Fitting a helical minibinder to a poplar Bet v I family protein

The site posed a problem of mixed chemistry: aliphatic and aromatic side chains lay among charges, hydroxyls and backbone groups. A binder had to cover the greasy surfaces without stranding polar groups away from water. The target was a Bet v I/major latex protein domain-containing protein from Populus, and the binder was an 88-residue minibinder whose first helix supplied most of the interface.

Target sequence: MGVITLENEFAVAVAPAKLFKAYCLEIDTLLPKILPEHIKSSEIIEGNGGPGTIRKITFAEGKELSYAKQKIEAIDEENLTYSFSLIEANVWKDAVEKVTYEHKFVPTPEGGSICKRTSTYYIKGDA

Starting binder: DKEDLVLSEVFLPEIFEYEITERFVKLAKKNPKKAKKRYKKYQKKLYKRAKKVVLEAKKDKDFSFKEAVEKFTDIYEELLKKYFDLDQ

Predicted complex (target, then binder):
């Protein structure tokens, strides 16, 4: 039983509003388009795109990871924050309950973004 | 499209992280300080090498989006195996 939190940030040469739009609003069309060798499909299977929505990502054939499910936790277009949880993946066996990712997109003077990400790993109890 | 390449730089690492989540958590259960240190080393190397691919692609008049994504994939697989013993 435990929680592990990681924080990182990285620079991206895309403006914050555009990066937010890609992550939150366009992801289902973008992922298969830009990563066709890795992503077969990404689709909403429950909900309407807001908090509580469940998304299923199906990966390319021949990979050990064949799907993952995400739950949208929070969307704030005004503050450019976006949070979701990875709630299911076919490769998880006995250690992971879920992983929550919280994103904030901050402008840089050069016109790009700093993507600040907090990852929280929820660990299933000790055996 | 070169903008798509920049977006691939963001999304591809997250996809590969889904593959190692169980291994990272198991390492973290044994030694959380060591697990976090290993993850941070992996991330630092990943971003440095991924940025180099993007910079080289921007200079290449014969730019191939597919070839650039393949280079990203090779880098990620190499680093994930090195730091998380991912057997593919």
């Amino acid at each position: 039983m435990g929680v592990i939190t990681l924080e990182n940030e990285f620079a991206v040469a895309v403006a914050p509003a555009k990066l937010f739009k890609a992550y939150c609003l366009e992801i289902d069309t973008l992922l298969p388009k830009i990563l066709p060798e890795h992503i077969k499909s990404s689709e909403i299977i429950e909900g309407n795109g807001g908090p509580g929505t469940i998304r299923k990502i199906t990966f390319a054939e021949g990979k050990e990871l064949s799907y993952a499910k995400q739950k949208i936790e929070a969307i704030d277009e005004e503050n450019l924050t976006y949070s979701f949880s990875l709630i299911e993946a076919n490769v998880w066996k006995d250690a992971v309950e879920k992983v929550t990712y919280e994103h904030k997109f901050v402008p840089t003077p050069e016109g790009g973004s700093i993507c600040k990400r907090t990852s929280t790993y929820y660990i299933k109890g000790d055996a | 499209d070169k903008e798509d390449l920049v977006l691939s730089e963001v999304f591809l690492p997250e996809i590969f992280e889904y593959e190692i989540t169980e291994r990272f958590v198991k390492l973290a259960k044994k030694n959380p300080k060591k697990a976090k240190k290993r993850y941070k080393k992996y991330q630092k190397k990943l971003y440095k090498r991924a940025k180099k691919v993007v910079l080289e692609a921007k200079k290449d008049k014969d730019f191939s989006f597919k070839e650039a994504v393949e280079k990203f994939t090779d880098i990620y697989e190499e680093l994930l195996k090195k730091y998380f013993d991912l057997d593919q």

Every structure and outcome described here was computed, and none was confirmed by experiment. Each mutant was made from, and compared with, the best design so far, called the template. Target residues are labelled as such, and all others belong to the binder.

1. With E3L/F24D/K51R/F65W in the binder, the complex was predicted to be far less stable. In the template, Glu3 formed a salt bridge with target Lys18, and Phe24 lay against target Ile4, Leu6 and Tyr121. Removing the first charge and putting another on a hydrophobic patch were plausible costs, but the mutant could not be placed reliably on the target, so its contacts offered no explanation.

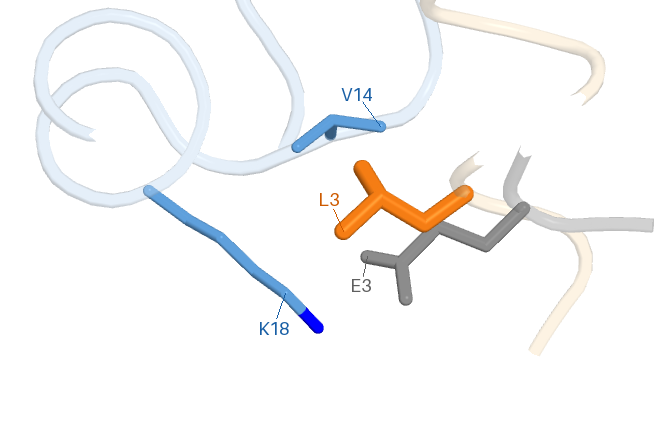
E3L is shown near target Val14 and Lys18, with the old side chain gray, the new one orange and target residues blue. In every panel, a dashed line is a polar contact in that particular model; some don't hold up in repeat predictions, and the text doesn't count them.

2. The E14D/E22D/V25F/K36F mutant was predicted to bind far less tightly than the template. Asp14 still reached target Tyr23 and Arg117, but Asp22 lost the hydrogen bonds that glutamate had made to the backbone of target Lys93, Asp94 and Ala95. Phe25 lost target Tyr121, and Phe36 could not donate lysine's hydrogen bond to the backbone of target Thr5. No single loss could be blamed.

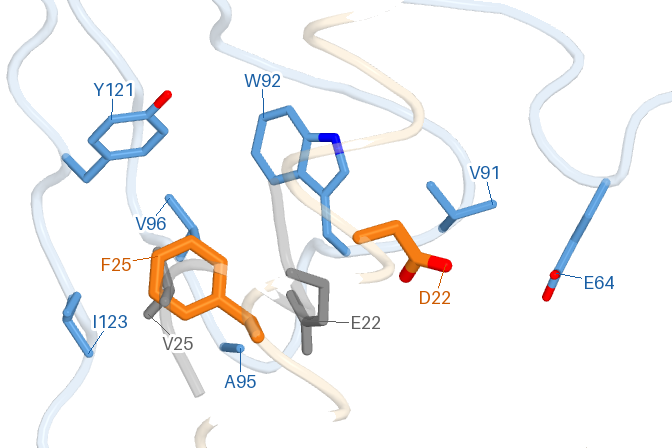
E22D and V25F are shown with target Glu64, Val91, Ala95, Val96 and Tyr121.

3. Given E22D/K51E, the binder was modelled as an essentially unchanged partner. The shorter Asp22 held only Lys93 of the target loop, and Glu51 gave up lysine's hydrogen bond to the backbone of target Ala11. Neither that bond nor the full Glu22 network therefore seemed essential. The template was kept.

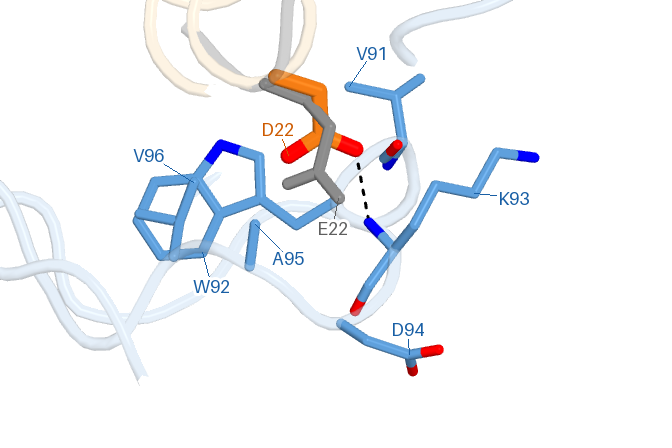
E22D is shown beside the target loop from Val91 to Val96.

4. With S8F/Y47R in place, computed binding was about the same. Phe8 rested on target Ile34 and Leu35, which serine had only grazed. In helix 2, Arg47 stayed on target Phe10 but brought positive charge near target Arg117. A gain and a penalty may have cancelled, or both may have been small.

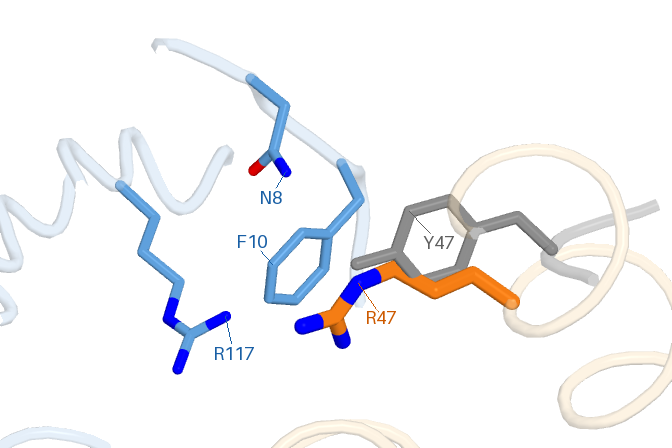
Y47R is shown with target Asn8, Phe10 and Arg117.

5. The F11M/L12D substitutions greatly reduced predicted affinity. Phe11 had nestled among target Tyr23, Ile27, Leu31 and Ile34, with Leu12 against target Leu35 and His38. The binder now shifted, bringing both positions to target Phe10 and pairing Asp12 with target Arg117. A new salt bridge apparently could not repay the lost hydrophobic fit.

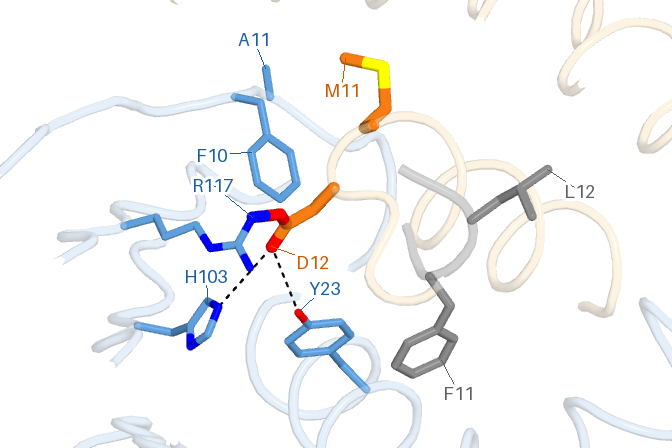
F11M and L12D are shown near target Phe10, Tyr23 and Arg117, with the old binder laid onto the new pose.

6. Y18A/T21L was expected to make binding neither stronger nor weaker. Alanine gave up the hydrogen bond from Tyr18 to target Gln70 and the ring's contacts with target Leu86 and Tyr101, although its backbone bonded to target Trp92. Leu21 reached target Val99 in place of Val96. The larger leucine may have compensated, so Tyr18 was not shown to be dispensable on its own.

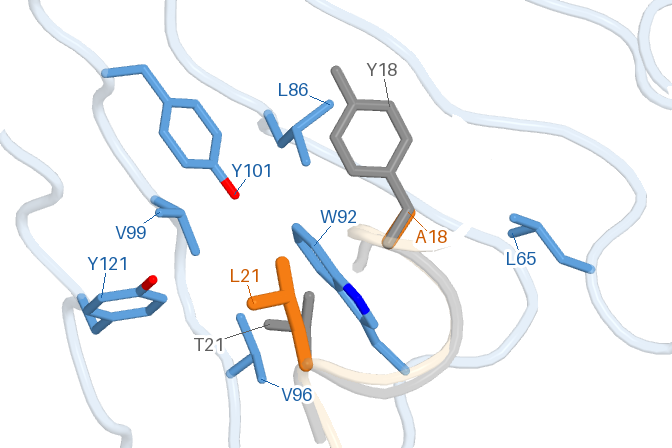
Y18A and T21L are shown with target Leu86, Trp92, Val99 and Tyr101.

7. Once the binder acquired V10F/F11E, the modelled complex was far less stable. Phe10 reached target Phe105 and Cys115, but Glu11 retained only Leu31 of the target cluster that had surrounded the ring. A carboxylate in these greasy surroundings was the likely cost, though the added bulk at position 10 could have contributed.

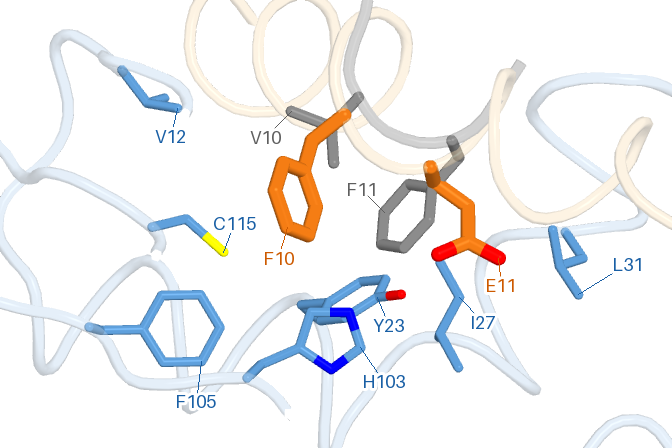
V10F and F11E are shown with target Tyr23, Ile27, Leu31, Phe105 and Cys115.

8. The V10M/Y47H mutant was predicted to bind about as tightly as the template. Flexible Met10 left target Val12 and extended to target Leu19 and Phe105, while His47 kept a ring against target Phe10. There seemed to be room for a longer side chain at position 10, with no evident reward for filling it.

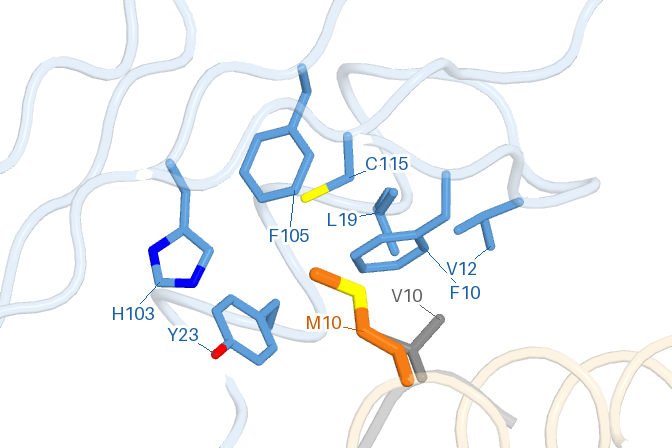
V10M is shown with target Val12, Leu19, Tyr23 and Phe105.

9. Engineering in S8V/L12I/F16N/Y47V left a partner of much the same predicted strength. Val8 and Ile12 both touched target Leu35, and Val47 still met target Phe10. Positions 12 and 16 no longer leaned on target His38, which suggested that covering this histidine mattered little.

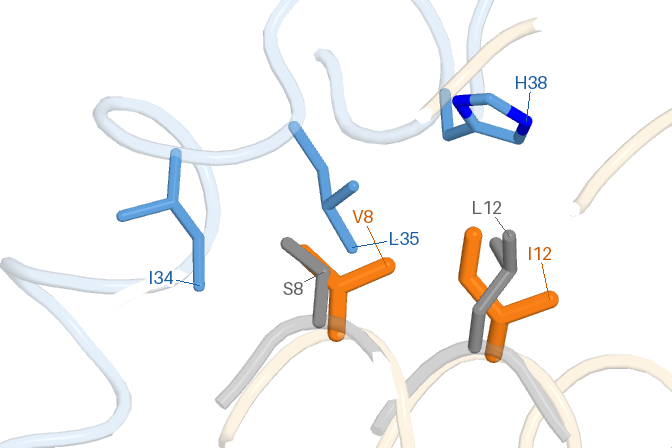
S8V and L12I are shown with target Ile34, Leu35 and His38.

10. With K26R/P32E in place, computed binding stayed near the template's. Arg26 kept the positive charge but lost lysine's salt bridge to target Asp94, while Glu32 lay more fully on target Ile4 than proline had. The bridge was apparently either minor or offset by gains, which included hydrogen bonds from Glu17 to target Tyr101 and Tyr121.

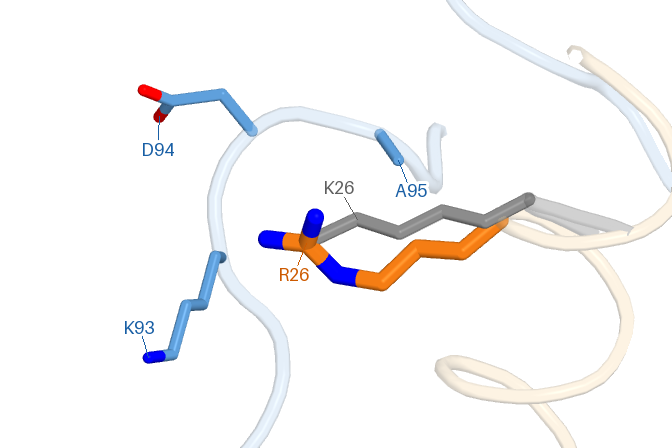
K26R is shown with target Lys93, Asp94 and Ala95.

11. The F11T/F24M substitutions reduced predicted affinity. The small Thr11 no longer reached target Ile27, and Met24 kept target Tyr121 but lost target Ile4 and Leu6. Each substitution removed a broad aromatic face from a hydrophobic patch, so either could have been responsible.

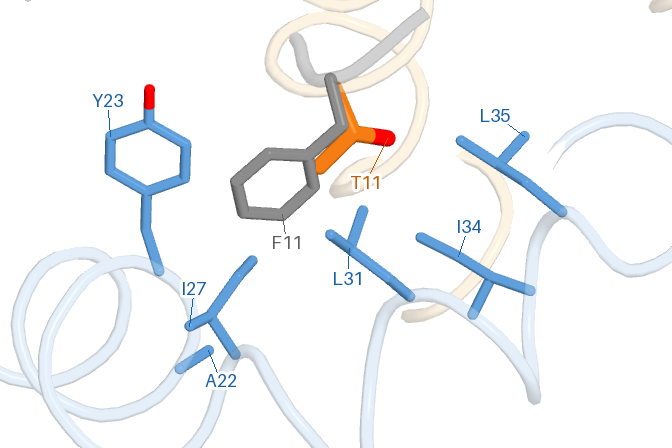
F11T is shown with target Tyr23, Ile27, Leu31 and Ile34.

12. There was reason to expect that P13Q/Y47Q made binding far stronger. Pro13 had made no lasting contact, whereas Gln13 lay against target Phe10. Gln47 touched the same ring, as tyrosine had, and added a hydrogen bond to the backbone of target Glu9. Proline lacks the amide hydrogen that a helix needs, so replacing it may also have regularized helix 1. Neither substitution was tested alone, and both were carried forward in the new template.

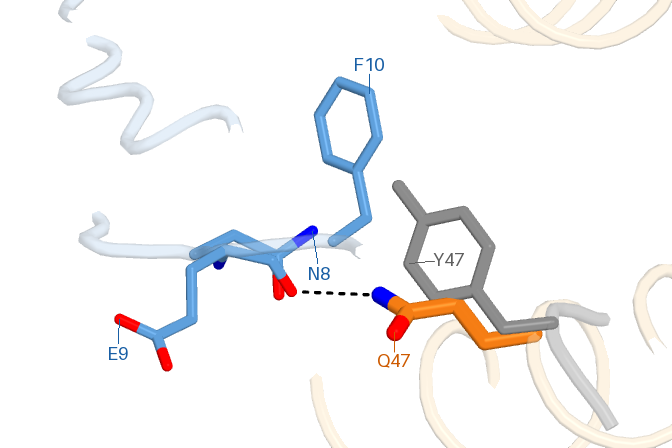
Y47Q is shown with target Asn8, Glu9 and Phe10.

13. When that template acquired E17F/V25I/K66H/D87R, the complex was predicted to be less stable. Phe17 traded a salt bridge with target Arg117 for contact with target Tyr121, and His66 made a hydrogen bond to target Glu37 where lysine had formed an ion pair. Ile25 kept valine's partners, and Arg87 had no persistent contact. The lost charge pairs were a plausible cause, although Gln13 also left target Phe10.

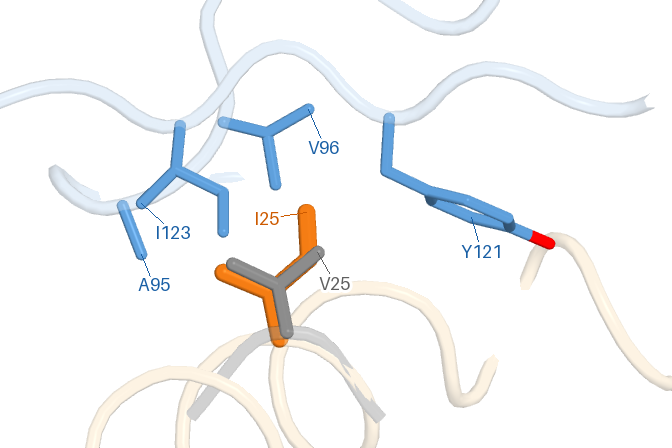
V25I is shown with target Ala95, Val96, Tyr121 and Ile123.

14. The L12M/T21E/E22Y/K36R mutant was computed to bind far less tightly. Met12 kept leucine's partners, and Glu21 gained a salt bridge to target Arg117 and hydrogen bonds to target Tyr101, Ser119 and Tyr121. However, Tyr22 lost the bonds to the target loop's backbone, and Arg36 left target Leu6. Stripping water from Glu21 may have cost more than its new bonds returned.

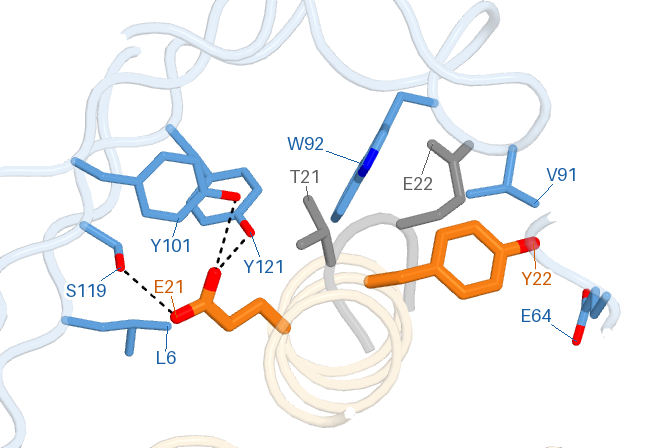
T21E and E22Y are shown with target Glu64, Trp92, Tyr101, Ser119 and Tyr121.

15. With F11M/E19W engineered in, the binder became a looser predicted partner. Met11 kept target Tyr23 and Leu31 but lost target Ile27 and Ile34, while Trp19 stayed on target Leu65 and added a hydrogen bond to target Glu64. Gln13 again left target Phe10. Hydrophobicity alone seemed insufficient at position 11, though a cost from the tryptophan could not be excluded.

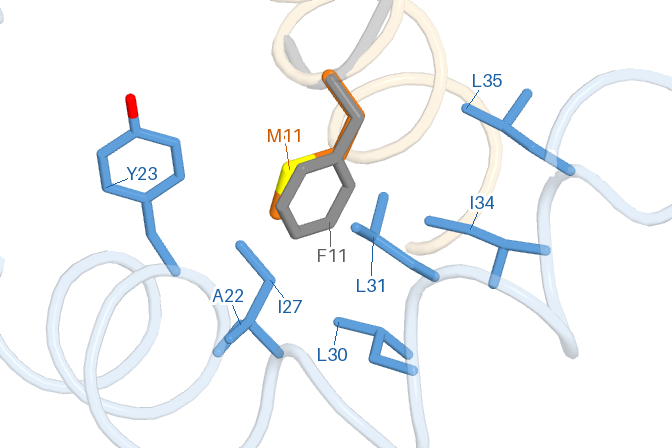
F11M is shown with target Tyr23, Ile27, Leu31 and Ile34.

16. With E3D/E17D in place, modelled binding was about the same. Asp3 preserved the salt bridge to target Lys18, while Asp17 exchanged target Arg117 for a hydrogen bond to target Tyr101. The ion pair at position 17 thus appeared replaceable, making its loss a weaker explanation for mutant 13. The template was kept.

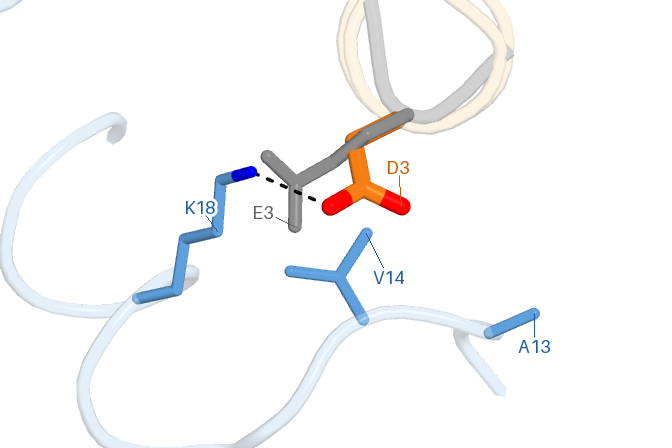
E3D is shown with target Ala13, Val14 and Lys18.

17. The E3D/E14D/K26Q/L46A substitutions enhanced predicted affinity. Asp14 kept the hydrogen bond to target Tyr23 and formed a salt bridge with target Arg117, while Glu17 moved from that arginine to target Tyr101. Asp3 held its contacts, Gln26 lost the bridge to target Asp94, and position 46 still had no regular partner. The rearranged polar network may have helped, but E14D had also been in the much weaker mutant 2 and was never isolated. All four substitutions entered the template.

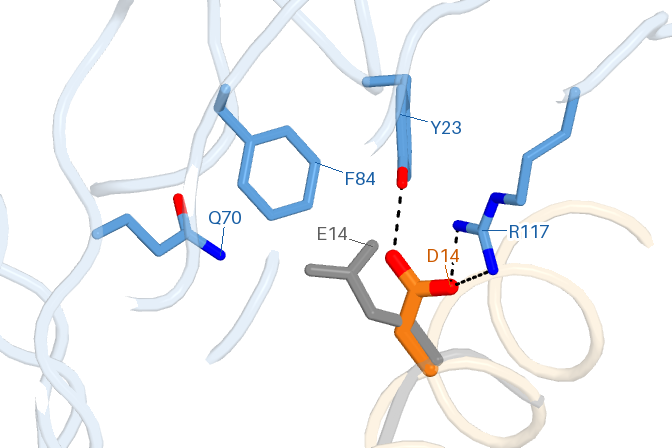
E14D is shown with target Tyr23, Gln70, Phe84 and Arg117.

18. D14K/T21N/V25R/K36R was expected to make binding weaker. Reversing the charge at position 14 removed the salt bridge to target Arg117, and the hydrogen bond to target Tyr23 went too. Asn21 bonded to target Trp92 and Tyr101, Arg25 paired with target Asp94 but left target Ala95 and Tyr121, and Arg36 lost target Leu6. The new polar contacts apparently did not cover these losses.

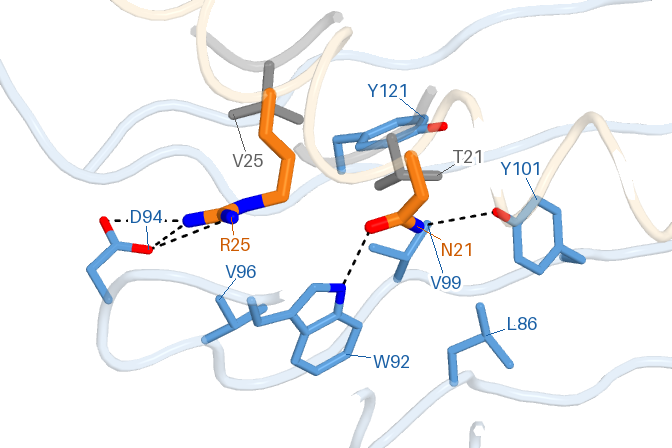
T21N and V25R are shown with target Trp92, Asp94, Val96, Tyr101 and Tyr121.

The best design was mutant 17, which carried E3D/P13Q/E14D/K26Q/L46A/Y47Q and was predicted to bind far more strongly than the starting binder.

Final binder: DKDDLVLSEVFLQDIFEYEITERFVQLAKKNPKKAKKRYKKYQKKAQKRAKKVVLEAKKDKDFSFKEAVEKFTDIYEELLKKYFDLDQ

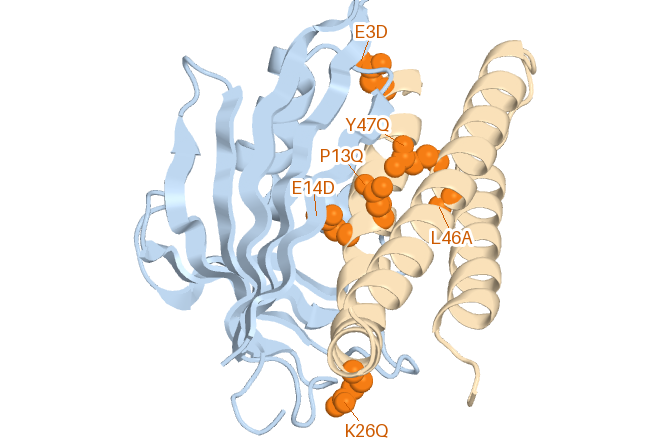
The final complex is shown with the target pale blue, the binder pale orange and the side chains that differ from the start as orange spheres.

The predictions favored a first helix with hydrophobic anchors toward both ends: Phe11 against target Tyr23, Ile27, Leu31 and Ile34, and Phe24 and Val25 across target Ile4, Leu6, Val96, Tyr121 and Ile123. Between them, they favored an acid at position 14 for target Tyr23 and Arg117, and another at position 17 within reach of target Tyr101. Glutamines at positions 13 and 47, both against target Phe10, together brought the largest gain, and Gln47 and Lys36 tied helix 2 to the backbone of a target strand.

Positions 8 and 16 tolerated quite different side chains, and position 3 accepted either acid. The predictions disfavored every mutant that replaced Phe11, Phe24, Val25 or Lys36, or that put a charge at position 12 or 21, although each such substitution came with others. Overall, they favored preserving the hydrophobic fit over adding salt bridges or hydrogen bonds at its expense.